User: The target is an archaeal PRC-barrel domain protein: MGKVFAGSIGDKEIVNIDGTVLGDLENIIYEVMTGKLVDLVVKPNSGLDRSKYREDGKFVLIPFSSVVAVKDYIVVDESRAMKK

The starting design is a 93-residue minibinder: SRFKGVKIRLLIKDEELLSKEDREKIISTLEKIFTEEGLSEDEIFDLLNELSEVYKKNGIPIEQAINNIEKSYQGSEEEKKIFKKAKERFLAQ

In silico complex, binder last:
Amino acid sequence: MGKVFAGSIGDKEIVNIDGTVLGDLENIIYEVMTGKLVDLVVKPNSGLDRSKYREDGKFVLIPFSSVVAVKDYIVVDESRAMKK
Amino acid sequence: SRFKGVKIRLLIKDEELLSKEDREKIISTLEKIFTEEGLSEDEIFDLLNELSEVYKKNGIPIEQAINNIEKSYQGSEEEKKIFKKAKERFLAQ
């Protein structure tokens, strides 16, 4: 469960800590058995190298643990968001 | 809700039958989400549909689970009314 963020996270773009746009938030995934928000389902920007991320169909999965701030954008640490 | 404009998906065990303990965890988790996130009628309706698909796969009727969540729900009177509208909409389909 995330703490209360200022404003809605819907309709927000996902950006890396360096300001690079990764994509747009499409869905969120709750893991019901733990009650934790686990993933952001992101419609990737056309320039994003999808192969570096876990994928769900046309979307990429960004772990919620990689989010560092929710302001005008959802800011993630890309190195923590990529798959190994 | 902080999820305005975003569809919520539930990750639940799909490959195993749900035990009584699993169902209690699901109800407890959903009650917490409904209480803490301030969801709209549409968001609640979508979550009930997600849960319904899981219960259907397990051959378990969902109506009692929904009523149990409603009884345990600790939202404001306004939030309780929103839940009830979503429940009625879900059951009417």

How does it sit on the target?

Reply: The structures and binding effects described here, however plausible, are computed rather than measured. The binder's first strand pairs with a target strand, with Lys7, Arg9 and Leu11 forming backbone hydrogen bonds to target Ile28, Tyr30 and Val32. Binder Arg9 also makes a salt bridge with target Asp56. The binder's opening loop lies against target Phe5, Ile9 and Ile28, and its first helix covers target Tyr30, Val32 and Met33.

User: Would you expect S72G+I82T to help it engage the target?

Reply: No, it is predicted to hinder engagement. Neither binder Ser72, in the third helix, nor Ile82, in the fourth, has a lasting target contact, and the candidate cannot be placed reliably. Both mutations may destabilize their helices. The starting sequence remains the working design.

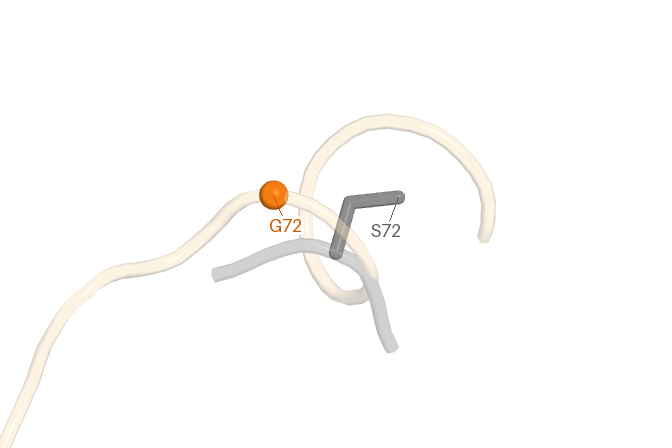
S72G is overlaid on the earlier pose, with the old side chain gray and the new orange; target residues, otherwise blue, are too distant to appear. Here and below, any dashes link polar atoms that lie close in one sampled model; some don't hold up in repeat predictions, and the text doesn't count them.

User: What happens to binding with K13P+Q74M?

Reply: Predicted binding increases greatly, and this becomes the working design. Binder Pro13 keeps the loop's contact with target Met33. In another loop, Met74 reaches target Phe64 and Val70, whereas Gln74 had no steady partner. The binder repositions, adding contacts with target Ile29, Tyr30 and Val32 while losing some with Ser8 and Ile9. Methionine covering a hydrophobic patch is a plausible cause, though neither mutation is isolated.

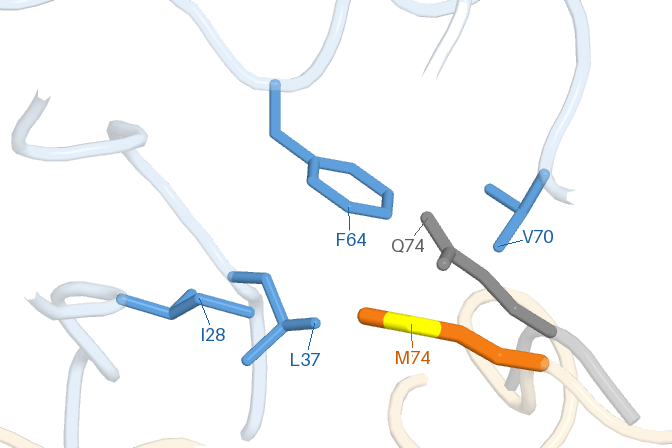
Q74M is shown with target Ile28, Leu37, Phe64 and Val70, the old binder overlaid on the new pose.

User: Does G38N+S72G bind better or worse than the working design?

Reply: Neither, it is predicted to be about the same, so it is not kept. Binder loop position 38 stays out of contact. Binder Ser72 now rests against target Leu37 and Phe64, which glycine only grazes, at no evident net cost in this pair.

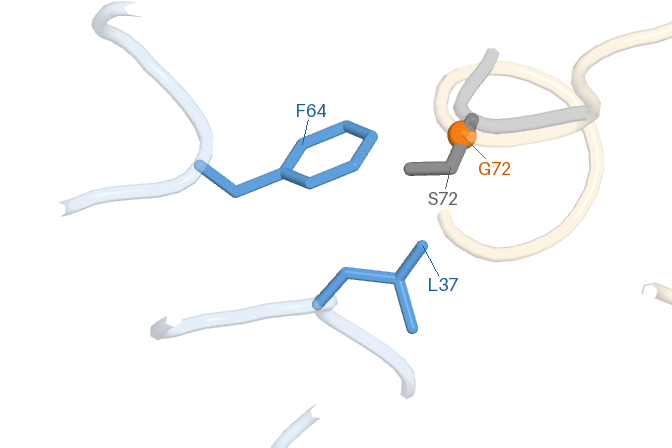
S72G is shown beside target Leu37 and Phe64.

User: Should I expect E53K to boost binding?

Reply: No, expect a steep decline. Neither Glu53 nor Lys53, in the binder's second helix, holds onto the target, yet the binder moves and its Ser72 loses target Phe64. The charge reversal may act indirectly, but the contacts don't show how.

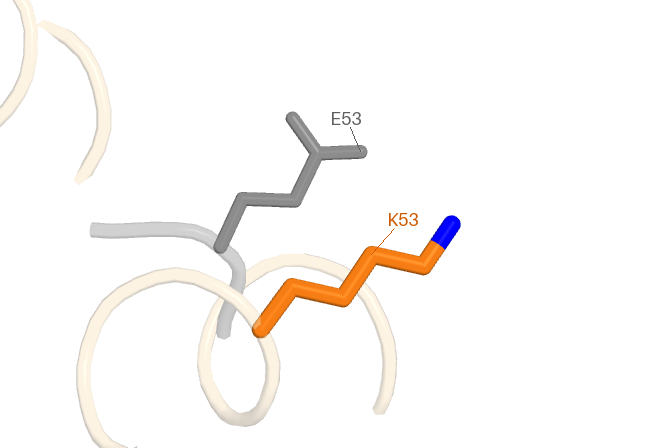
E53K is shown with no target residue close enough to draw.

User: Does S72G alone bind more tightly or more loosely?

Reply: Far more loosely, according to the prediction. The binder gives up the serine that meets target Leu37 and Phe64, and no dependable binding arrangement emerges. Glycine may loosen the third helix, but its tolerance alongside G38N suggests that the cost depends on context.

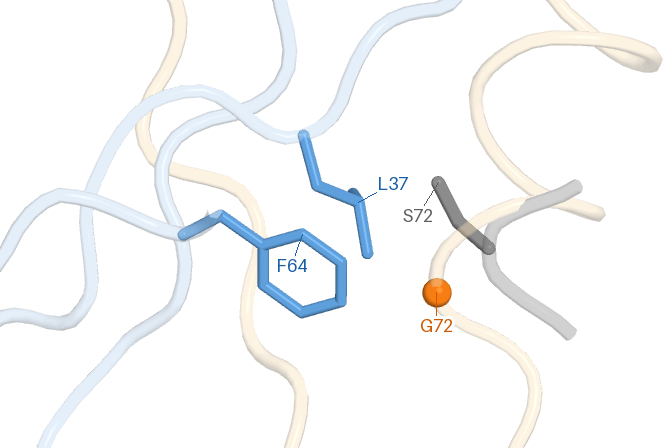
S72G is overlaid on the earlier pose beside target Leu37 and Phe64.

User: Consider D46N. Does it raise, lower or preserve binding?

Reply: It preserves predicted binding and is not adopted. Neither residue at this site in the binder's second helix engages the target, so the charge appears dispensable.

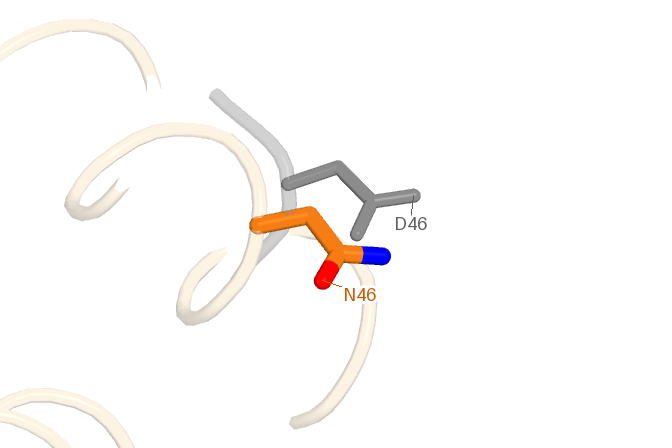
D46N is shown with no target residue within drawing range.

User: Would you expect T35G to help engagement?

Reply: Yes, it is predicted to help, and it joins the working design. Neither Thr35 nor Gly35, in the binder's first helix, contacts the target steadily. Elsewhere, binder Arg2 gains a backbone hydrogen bond to target Lys12, and binder Phe3 settles against target Ile28 and Phe64. Glycine may permit an adjustment that seats the opening loop better.

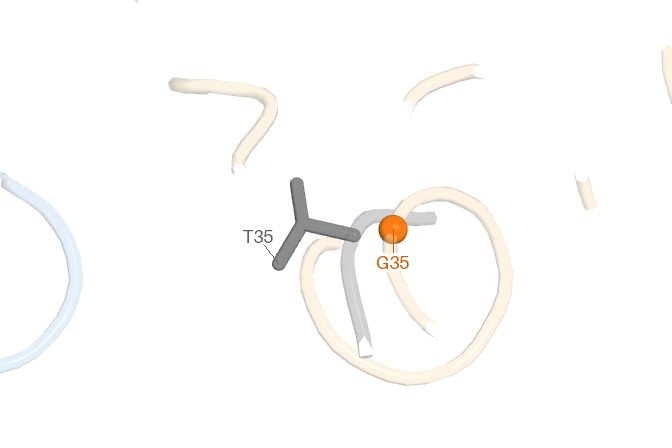
T35G is shown with no target residue near enough to include.

User: If I introduce V6I+K7D, what happens?

Reply: Modelled binding decreases sharply. Binder Ile6 meets target Ile28 as valine did. Binder Asp7 keeps the strand pairing and adds a hydrogen bond to target Asn27, but binder Arg2 loses its bond to target Lys12. A negative charge near target Glu26 could be unfavorable, though the two mutations' effects cannot be separated.

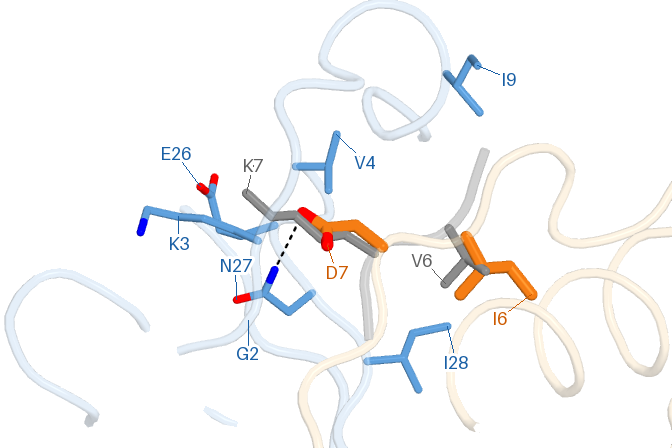
V6I+K7D is shown with nearby target residues, including Ile9, Glu26, Asn27 and Ile28.

User: Is L10M+F34L better or worse than the working design?

Reply: Worse; predicted binding drops. On the binder's strand, Leu10 touches target Tyr30 and Val32, while Met10 retains only Val32. In the first helix, Leu34 still meets target Leu37, but binder Leu18 loses target Val32. Branched leucine may fit position 10 better, or position 34 may need a larger side chain.

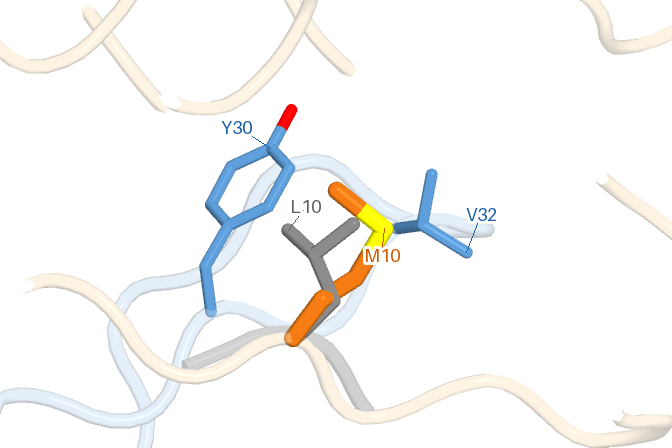
L10M is shown beside target Tyr30 and Val32.

User: Should I expect a boost from R2G+L30E?

Reply: No, expect a large decline. In the working design, Arg2 contacts target Lys12 and Val70, and Leu30, in the first helix, leans on target Tyr30. The candidate's placement is uncertain. A charge at a hydrophobic site, a floppier opening loop, or both could be responsible.

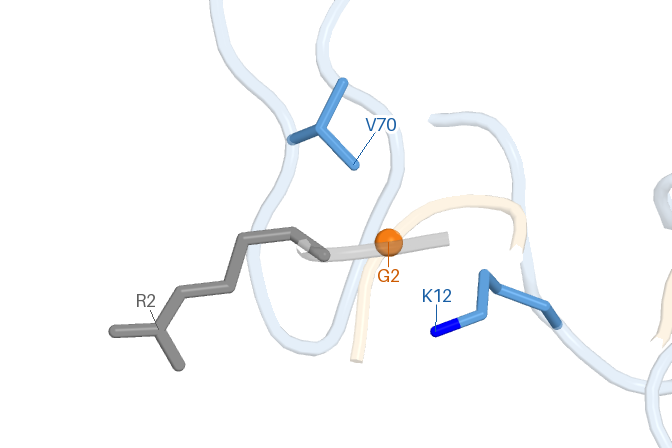
R2G is shown with target Lys12 and Val70.

User: Does L10K+L11M hold the target more tightly or more loosely?

Reply: Much more loosely, as modelled. The two binder leucines together contact target Ile29 through Val32, with Leu11 supplying backbone hydrogen bonds. Neither replacement maintains any contact, and the binder reorients. Lysine probably suits this hydrophobic stretch poorly, though methionine may contribute to the disrupted pairing.

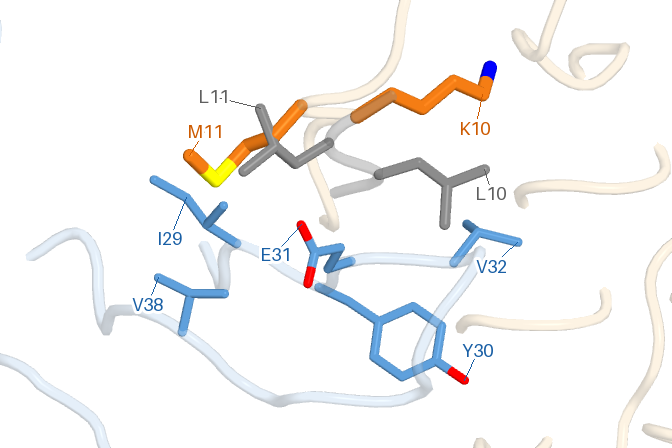
L10K+L11M is shown with target Ile29, Tyr30, Glu31, Val32 and Val38.

User: Consider K7V. Does it raise, lower or preserve binding?

Reply: It lowers predicted binding substantially. Binder Val7 keeps lysine's backbone pairing with target Ile28 and adds contacts with target Phe5, Ile9 and Asn27, so the contacts don't explain the loss. Lysine's charge may complement nearby target Glu26, which would also fit the candidate containing K7D.

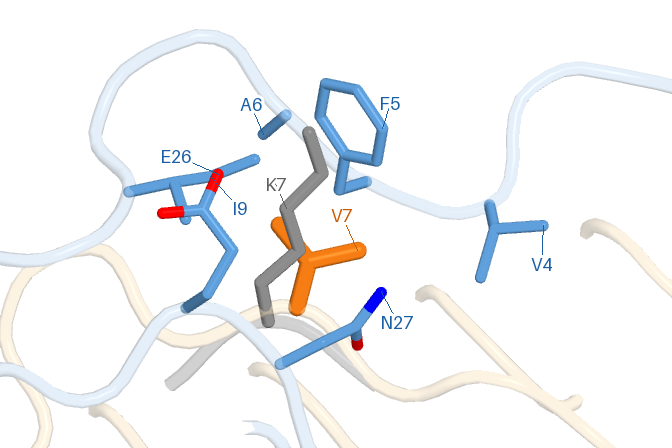
K7V is shown among target residues including Phe5, Ile9, Glu26 and Asn27.

User: Would I69Y help the binder engage?

Reply: No, it is expected to hinder engagement severely. Ile69, in the binder's third helix, touches target Tyr30, and tyrosine also reaches target Gly35. Despite other new contacts, binder Phe3 loses target Phe64 and Val70, and binder Leu10 loses target Tyr30. The bulky ring may disturb the surrounding fit.

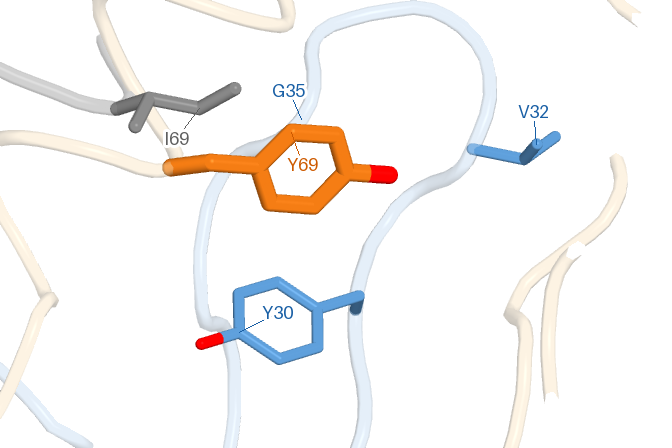
I69Y is shown with target Tyr30, Val32 and Gly35.

User: What happens if I introduce I12M+F34Y?

Reply: Predicted binding stays put, and so does the working design. Binder Met12 keeps the loop's contact with target Val32, and binder Tyr34 meets target Leu37 as phenylalanine did. Retaining hydrophobic and aromatic character seems sufficient in this pair.

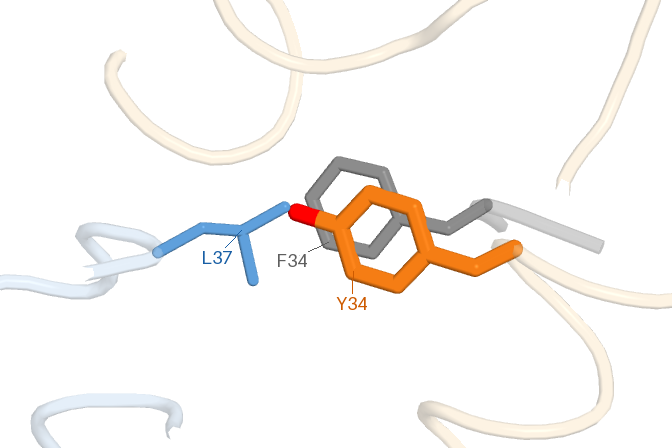
F34Y is shown beside target Leu37.

User: Does V6F+I69Y bind better or worse?

Reply: Far worse in the prediction. Binder Phe6 extends beyond valine's partner, target Ile28, to Ile9 and Gly10, while binder Tyr69 again meets target Tyr30 and Gly35. The binder sits differently, with its Phe3 losing target Ile28 and Phe64 and its Arg2 losing target Lys12. I69Y is damaging alone, so the effect of V6F is unclear.

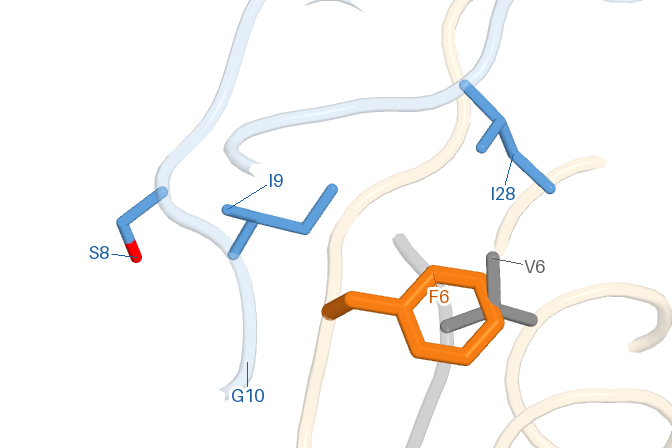
V6F is shown with target Ser8, Ile9, Gly10 and Ile28.

User: Should R2V+L17D boost binding?

Reply: No, expect no change, and the pair is not kept. Binder Val2 retains arginine's contact with target Val70 and its hydrogen bond to target Lys12, presumably because that bond uses the binder's backbone. Replacing binder Leu17 removes a faint loop contact with target Met33, and neighboring Leu18 loses target Val32, without apparent net cost.

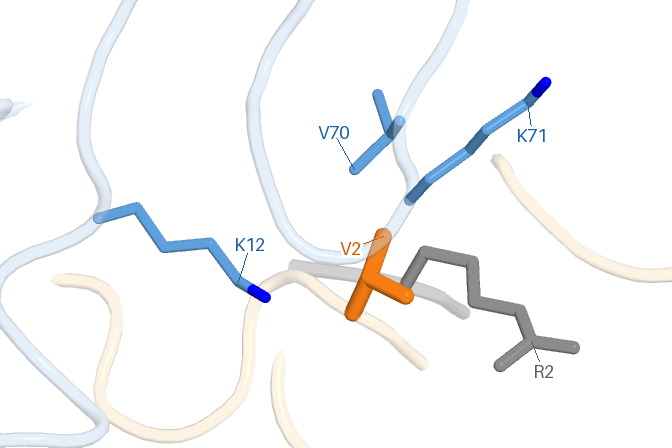
R2V is shown with target Lys12, Val70 and Lys71.

User: Does G5L+F34Q bind more tightly or more loosely?

Reply: More loosely, by prediction. Binder Gly5 brushes target Ser8 and Ile9, whereas Leu5 finds no stable partner. Binder Gln34 trades phenylalanine's contact with target Leu37 for a hydrogen bond to target Tyr30. The binder moves, and its Phe3 loses target Ile28 and Phe64. Either a stiffer opening loop or lost hydrophobic contact could explain the decline.

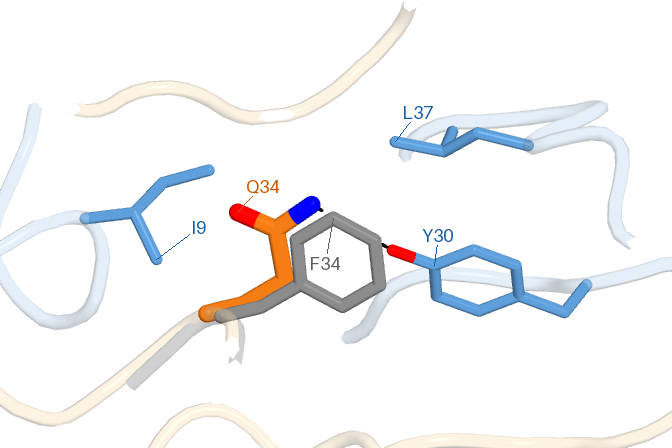
F34Q is shown with target Ile9, Tyr30 and Leu37, the old binder overlaid on the new pose.

User: Which design is best overall?

Reply: The one carrying K13P+T35G+Q74M is predicted to bind far better than the start, with a confidently modelled interface: SRFKGVKIRLLIPDEELLSKEDREKIISTLEKIFGEEGLSEDEIFDLLNELSEVYKKNGIPIEQAINNIEKSYMGSEEEKKIFKKAKERFLAQ

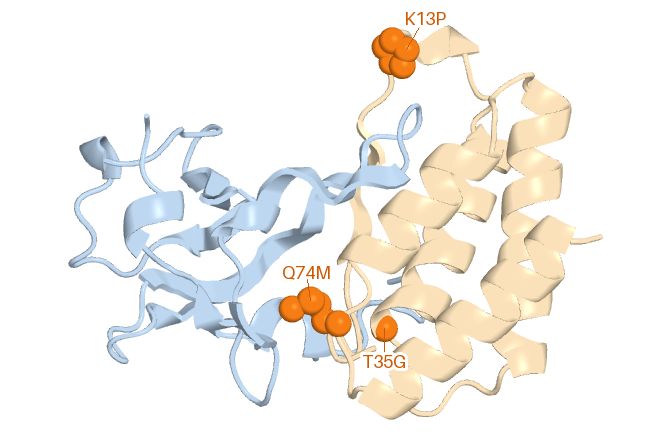
The whole final complex is shown with the target pale blue, the binder pale orange and the side chains changed from the start as orange spheres.

User: What does this target want from a binder?

Reply: The predictions favor a strand paired with target Ile28, Tyr30 and Val32. On the binder, that means lysine at 7, leucines at 10 and 11, and Arg9 reaching target Asp56, although no candidate tests that salt bridge.

Around the strand, they favor well-fitted hydrophobic side chains. Binder Phe3 and Met74 cover target Phe64 and Val70, binder Leu30 and Ile69 meet target Tyr30, and an aromatic residue at binder position 34 rests on target Leu37. Nonpolar residues at binder positions 12 and 13 cover target Val32 and Met33. Binder Gly35 appears to help indirectly, and serine is safer than glycine at 72.

They disfavor tyrosine at binder position 69, valine at 7 and charge reversal at 53. Paired mutations also argue against charges at 10 or 30. Extra contacts alone are a poor guide, since several candidates gain them while predicted binding falls, often as the binder's Phe3 loses its hydrophobic partners.